Side-chain changes in a minibinder for a DUF5082 domain-containing protein

The target, from a DUF5082 domain-containing protein of Lactobacillales: MTEKWEALNRKERQLSYQLEDIENTRFRAEQVLGDFENYDYGGRTISLNNAWDAAYGSKYATQLGEQGEQLHELRNQVFETFIDGVDELKHQARQIEDEMEAIYIAKRKESLK

The starting binder, 68 residues long: NELVDKLRNLLDNVRAQADDAGGDIGDAIRNFADFLEKALDFIKAFFGVPTGDVTDEEARELARRARQ

The predicted pose of the binder on its target:
Amino acid sequence: MTEKWEALNRKERQLSYQLEDIENTRFRAEQVLGDFENYDYGGRTISLNNAWDAAYGSKYATQLGEQGEQLHELRNQVFETFIDGVDELKHQARQIEDEMEAIYIAKRKESLK
Amino acid sequence: NELVDKLRNLLDNVRAQADDAGGDIGDAIRNFADFLEKALDFIKAFFGVPTGDVTDEEARELARRARQ
């Protein structure tokens, strides 16, 4: 094995560690997003509607309606941010995978010398 | 984090309304506030890890609490 082959091998291992870190981060982000979707659907529908029903006709009803709209908008911003973040991690992973493929080819060429 | 701040402000306002209303209306508003607090924990778990505001362990704990 040449010094060049060993340098390529070290770079490949470095990229492999970076890819693993990106994929672990993506996996955790997707798990949190899924948990939030499940909690938001049941909790938001029940708790907000119950509060609004209890407060109907009181001075609190209008403000609860506005707060429900604010929560809906915040929820949508959270989902959009999660989706954009996951898409960026996927893009970074593809870039690293492409670099690792190029290094694999270069290692093969070096080993045939 | 802008989204965390906005949700915290919403939670604080809903809690103040629950305290002011009291009784059955206050109890129902308090239950909505409890949901908001758990939603805040989910959002902190997501945004805290990449920015270093919370550790990975803290983020997993926050997510577990929100599921309870």

The site is almost entirely helical. Along it the target offers aromatic side chains (F36, Y39, Y60, F82) and aliphatic ones (V32, L48, L64, L71, V78, L89), interspersed with polar and charged residues such as R28, D35, Q63 and Q67. The binder has three helices. Helix 1 follows the target from Y60 to V78, helix 2 lies along much of the nonpolar surface, and helix 3 passes the target's R28 and D35.

All structures here are predictions, and every effect on binding is computed from their interfaces rather than measured. Each change is made to the working design, the highest-ranked sequence up to that point, and compared with it.

1. A59L, in helix 3, is predicted to be neutral. The alanine has no consistent contact with the target, while the longer leucine reaches the target's V32. The two nonpolar side chains are chemically well matched, but in this background the contact brings no clear advantage, and the starting sequence remains the working design.

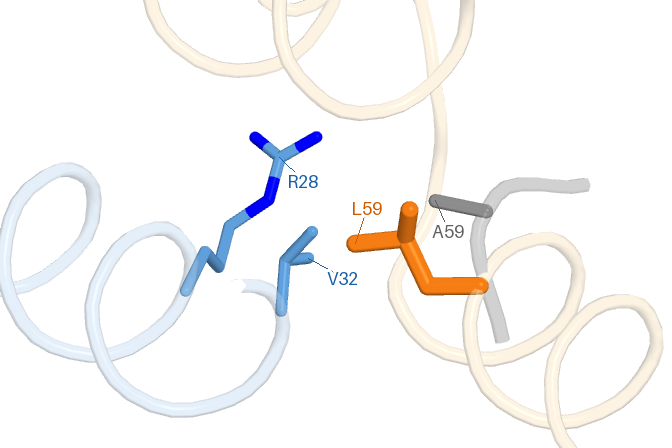
A59L near the target's R28 and V32, with the old binder overlaid on the new pose; the old side chain is gray, the new one orange and target residues blue. These views use one predicted model apiece and draw its polar contacts as dashes; some don't hold up in repeat predictions, and the text doesn't count them.

2. R67Q, near the end of helix 3, leaves the ranking about where it was. Arginine forms a salt bridge with the target's D35. Glutamine gives up the charge but hydrogen bonds to the same aspartate, resting against both it and the target's Y39. One kind of contact may be making up for the other. The working design keeps R67.

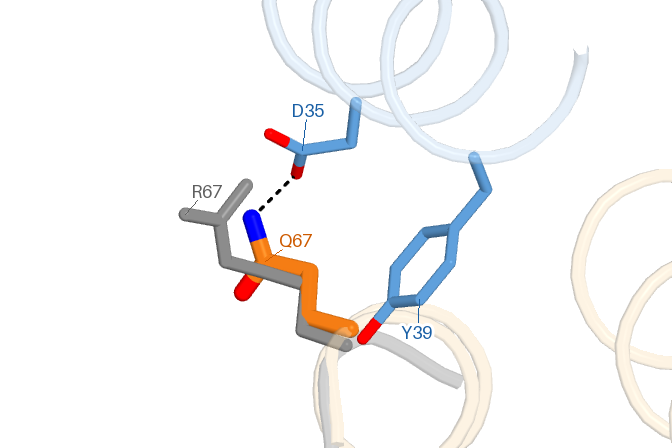
R67Q with the target's D35 and Y39.

3. With L10A in helix 1, the predicted effect is negative. Leucine lies against the target's Q67 and L71, and alanine's single methyl group has much less reach. The calculation cannot place the changed binder reliably, so its contacts are unknown, though a gap left in the interface is a reasonable explanation. L10 stays.

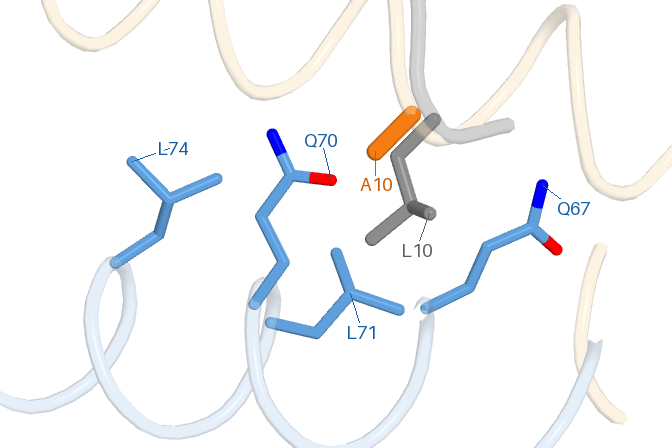
L10A among the target's Q67, Q70, L71 and L74.

4. A21Y, late in helix 1, is disfavored by the calculation. The alanine sits close against the target's Y60, and its backbone makes a hydrogen bond to that residue. No dependable arrangement of the complex emerges with tyrosine. Such a close approach probably leaves too little room for an added aromatic ring, and the alanine is retained.

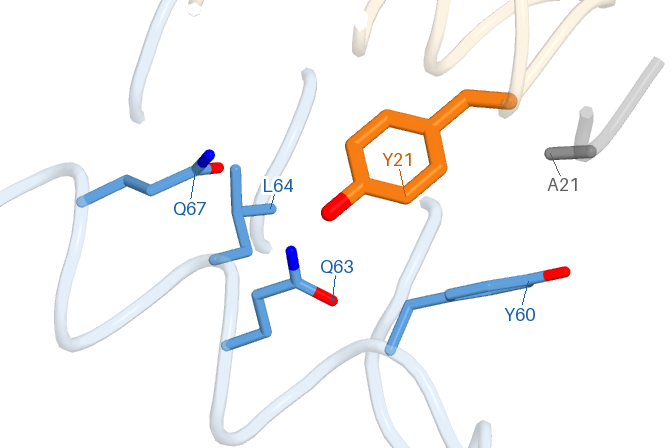
A21Y beside the target's Y60, Q63, L64 and Q67.

5. K6M is predicted to be harmless, though no better. At this helix 1 position, lysine and methionine both lean on the target's L74. Lysine has a long hydrocarbon stem beneath its charged tip, which may already supply the nonpolar surface that methionine offers. The change is not carried forward.

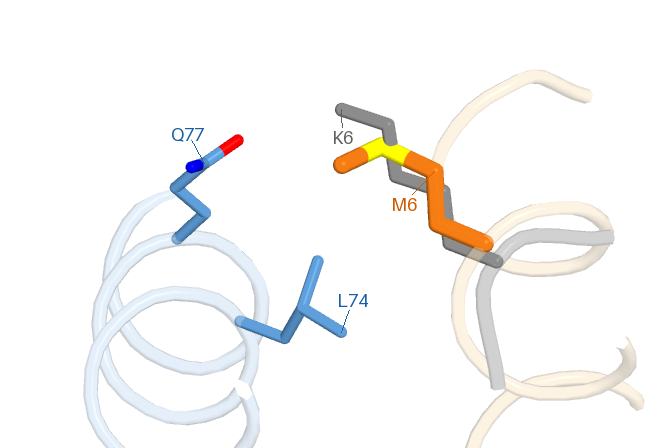
K6M with the target's L74 and Q77.

6. V14Y brings a large predicted loss. The compact valine, partway along helix 1, touches the target's Q67. The tyrosine version has no trustworthy placement on the target, so the cause can only be inferred: a long, rigid side chain may crowd a spot where the helices need to lie close together. The working design keeps valine.

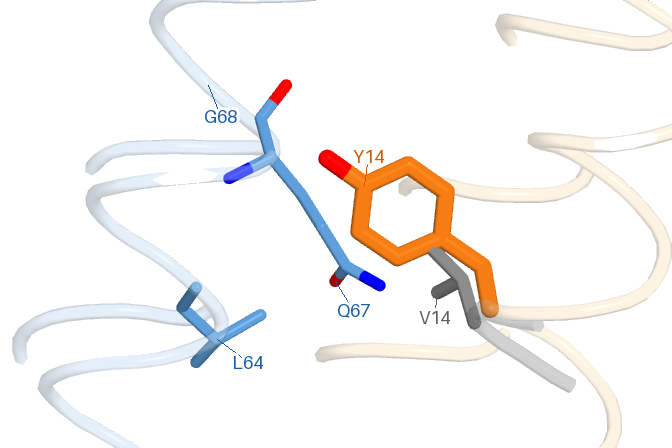
V14Y near the target's L64, Q67 and G68.

7. The design with Q17I in helix 1 ranks lower. Glutamine rests against the target's Q63 and hydrogen bonds to its Q67. Isoleucine branches close to the backbone and has no side-chain group for hydrogen bonding. The resulting complex is too uncertain to show whether shape, polarity or something else accounts for the loss in this background, and Q17 remains.

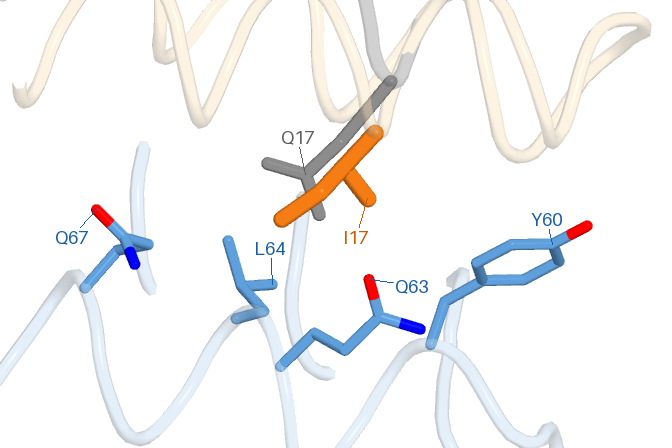
Q17I with the target's Y60, Q63, L64 and Q67.

8. R30K, in helix 2, makes no appreciable difference to the prediction. Neither arginine nor lysine holds a lasting contact with the target, and the exchange preserves the positive charge. A conservative change away from the contact surface would be expected to matter little. It is set aside.

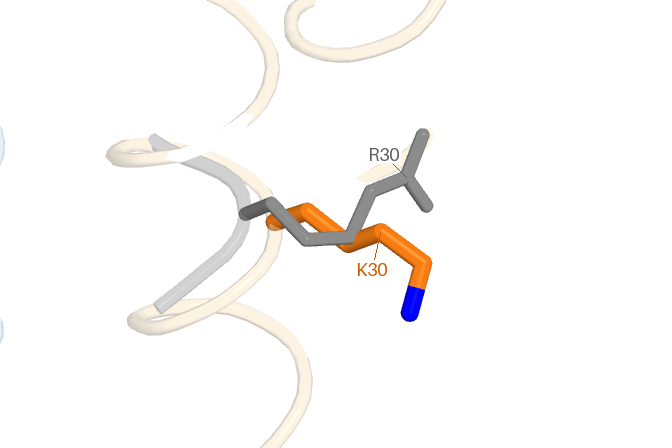
R30K, with no target residue near enough to be drawn.

9. P50L, at the end of helix 2, gives a predicted gain. Proline makes no regular contact with the target, whereas leucine reaches the target's L89. Elsewhere, the binder's D56 now settles against the target's R28. The leucine pair plausibly extends the hydrophobic interface, and replacing proline, which lacks a backbone NH, may also suit the helix. The working design now carries L50.

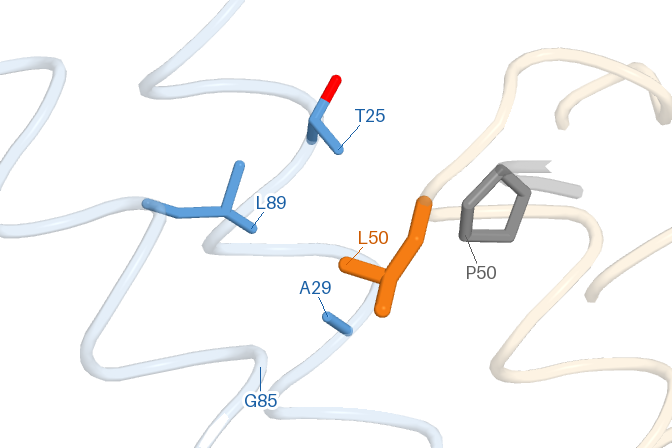
P50L near the target's T25, A29, G85 and L89.

10. D24E ranks about level with the new working design. Aspartate, early in helix 2, only grazes the target's A54, and glutamate does the same. The extra methylene group keeps the negative charge and finds no new partner, which fits a position at the rim of the interface. D24 stays.

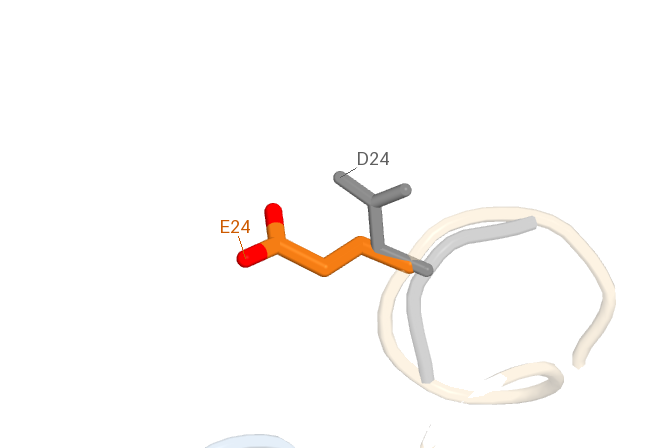
D24E, shown without target residues because none lies close enough.

11. For L3E, at the start of helix 1, the predicted effect is neutral. Leucine contacts the target's Q77, V78 and T81. Glutamate lies along the target's L74 and V78 and hydrogen bonds to its T81, while the binder's V14 loses touch with the target's Q67. A charge is probably tolerated because this end of the helix is accessible to water and has a polar partner nearby. L3 is kept.

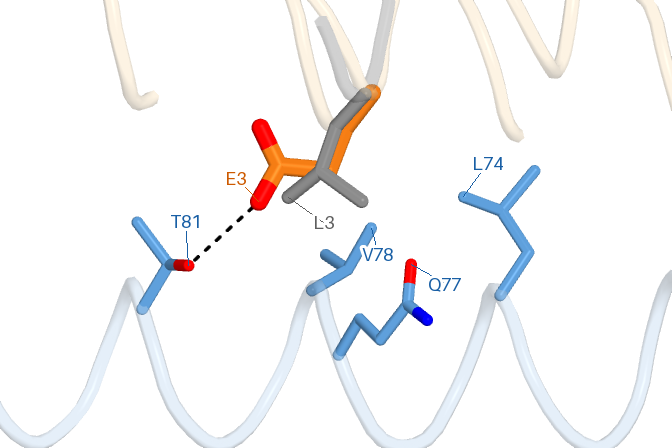
L3E alongside the target's L74, Q77, V78 and T81.

12. A66I, in helix 3, is neither favored nor disfavored. Alanine only brushes the target's Y39, and isoleucine, despite its size, establishes no stable contact. The neighboring binder residue R67 also stops pressing against the target's D35. Extra hydrophobic bulk seems to offer little when it meets no surface, so the working design is unchanged.

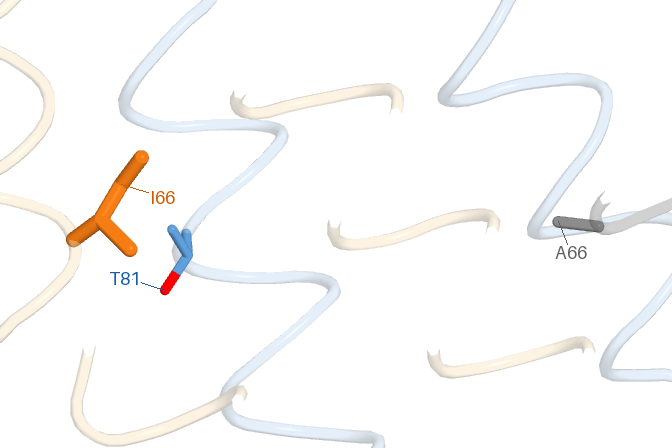
A66I and the target's T81, with the old binder overlaid on the new pose.

13. Q17I, now made in the design carrying L50, is predicted to be harmless. Glutamine's hydrogen bonds to the target's Q63 and Q67 give way to isoleucine resting on its Y60 and Q63. The binder's K6 gains a hydrogen bond to target Q77, and binder N13 meets target Q67. In exchange, binder A21 loses its backbone hydrogen bond to target Y60, and binder I29 parts from target Y60 and L64. These shifts may roughly cancel, although they do not explain why the same change ranks lower in design 7. It is not adopted.

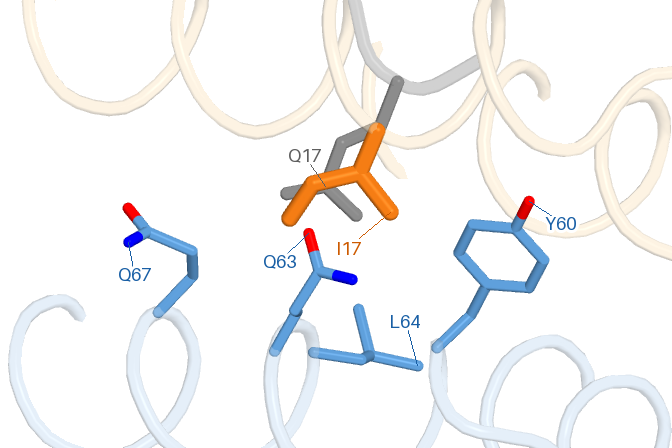
Q17I in the L50 background, with the target's Y60, Q63, L64 and Q67.

14. F32S, in the middle of helix 2, is predicted to be harmful. The phenylalanine ring nestles among the target's L48, L64 and L71. Serine makes only glancing contact with the target's S47, L48 and A51, and the binder's V14 comes away from the target's Q67. A small polar side chain presumably leaves this cluster of leucines poorly covered. F32 is retained.

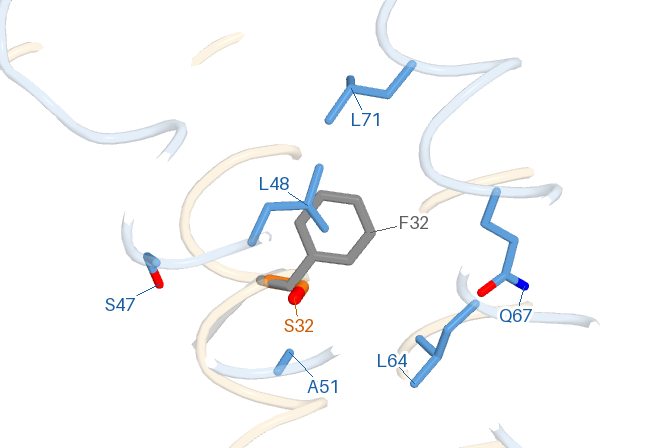
F32S among the target's S47, L48, A51, L64, Q67 and L71.

15. R67K produces neither a predicted gain nor a loss. Like arginine, lysine lies against the target's D35 and forms a salt bridge with it. Together with the glutamine in design 2, this suggests that the position accepts several long polar side chains, charged or not. Arginine stays in the working design.

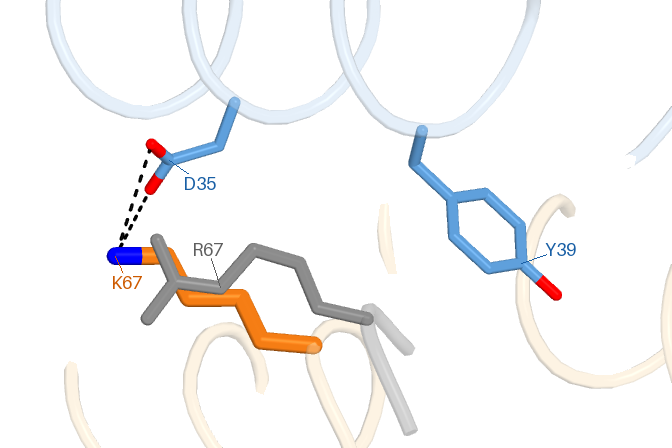
R67K beside the target's D35 and Y39.

16. A59L, this time alongside L50, ranks higher. Where alanine has no persistent partner, leucine fits against the target's R28 and V32, and the binder's A66 comes to rest on the target's Y39. Binder D56 loses its close packing with target R28, and binder R67 loses both its packing and its salt bridge with target D35. In design 1 the leucine reaches only V32, so covering the hydrocarbon stem of the target's R28 as well may be what makes the difference. L59 joins the working design.

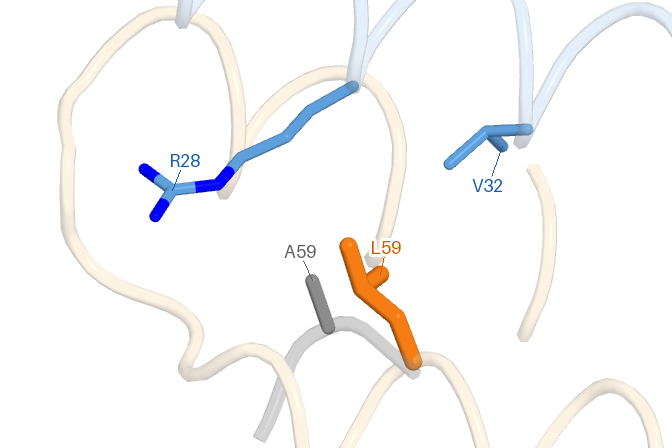
A59L in the L50 background, with the target's R28 and V32.

17. Q17L leaves the prediction essentially unchanged. Leucine cannot keep glutamine's hydrogen bonds to the target's Q63 and Q67, but it touches the target's Y60, Q63 and L64. Along helix 1, binder L10 adds contacts with target Q70 and L74, and binder N13 gains a backbone hydrogen bond to target Q67. Meanwhile the binder's D20 and A21 lose their hydrogen bonds to target Y60. Added packing appears to balance the lost polar contacts, and glutamine is kept.

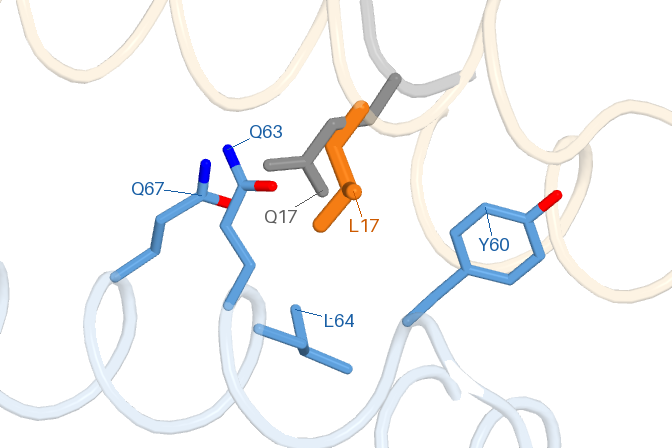
Q17L near the target's Y60, Q63, L64 and Q67.

18. The predicted effect of F46H, in helix 2, is strongly negative. Phenylalanine fills a nonpolar patch formed by the target's A29, V32, F82, G85 and V86, of which histidine retains only V32. The binder also shifts on the target. Its A39 gains a backbone hydrogen bond to target Y39, and its F42 and V49 meet target V32 and F82, respectively. Its L3, F35 and F42 lose their respective contacts with target T81, D40 and Y39. The smaller, more polar ring seems unable to anchor this end of the helix, so F46 stays.

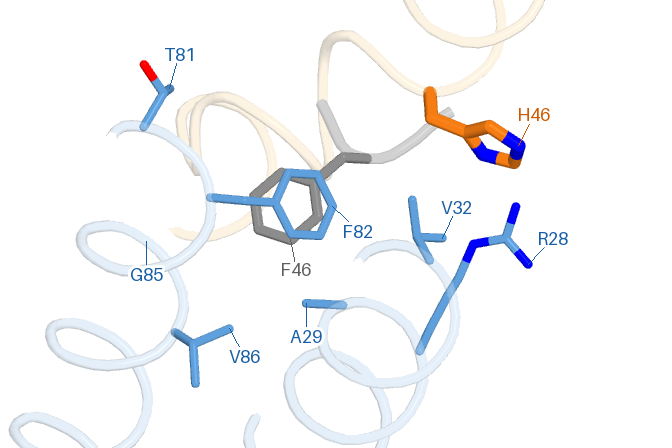
F46H among the target's R28, A29, V32, T81, F82, G85 and V86.

19. K38I, in helix 2, is favored by the calculation. Both lysine and isoleucine lie against the target's Y39, so the contacts alone do not explain the gain. One possibility is that a less flexible, uncharged side chain makes a better neighbor for the tyrosine ring. I38 is carried forward.

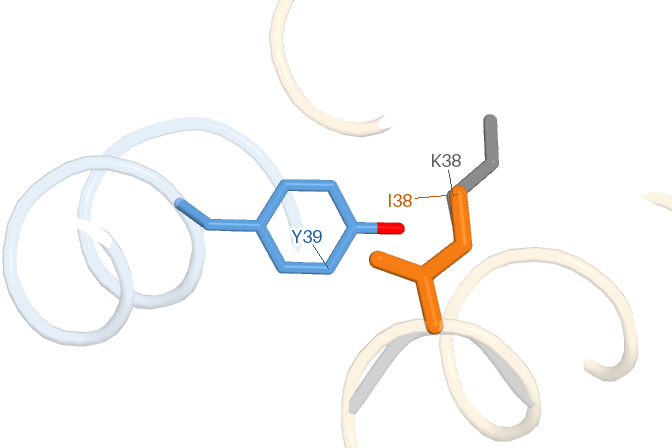
K38I next to the target's Y39.

The best design overall is design 19, which combines K38I, P50L and A59L. It ranks far higher than the starting binder, and its interface is predicted with confidence.

Its sequence: NELVDKLRNLLDNVRAQADDAGGDIGDAIRNFADFLEIALDFIKAFFGVLTGDVTDEELRELARRARQ

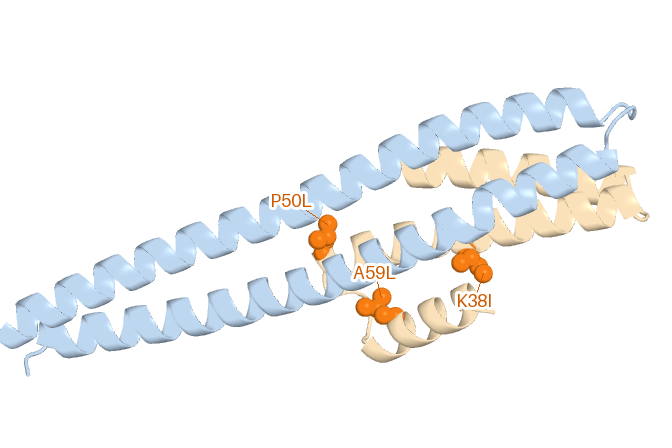
The whole final complex, with the target pale blue, the binder pale orange and the side chains that differ from the start as orange spheres.

Against this target, the predictions favor a long hydrophobic face on helix 2. The binder's F32 covers the target's L48, L64 and L71, and its F46 fills the patch around the target's V32 and F82. Both appear to need a large nonpolar side chain. The binder's F35 and F42 also lie against the target's Y39, though no change tests them. Aliphatic residues are favored around this core: isoleucine at binder position 38 against target Y39, leucine at 50 against target L89 and, with L50 present, leucine at 59 against target R28 and V32.

On helix 1, the predictions favor a close match in size: leucine at position 10, compact valine at 14, and alanine at 21 beside the target's Y60. Glutamine is the dependable choice at 17, where hydrophobic replacements at best draw level. Binder positions 3, 6, 24, 30, 66 and 67 tolerate the changes tried without benefiting, and the salt bridge to the target's D35 appears dispensable.

The changes to avoid, by these predictions, are trimming the binder's L10, putting a bulky ring at its V14 or A21, and replacing its F32 or F46 with something smaller and more polar.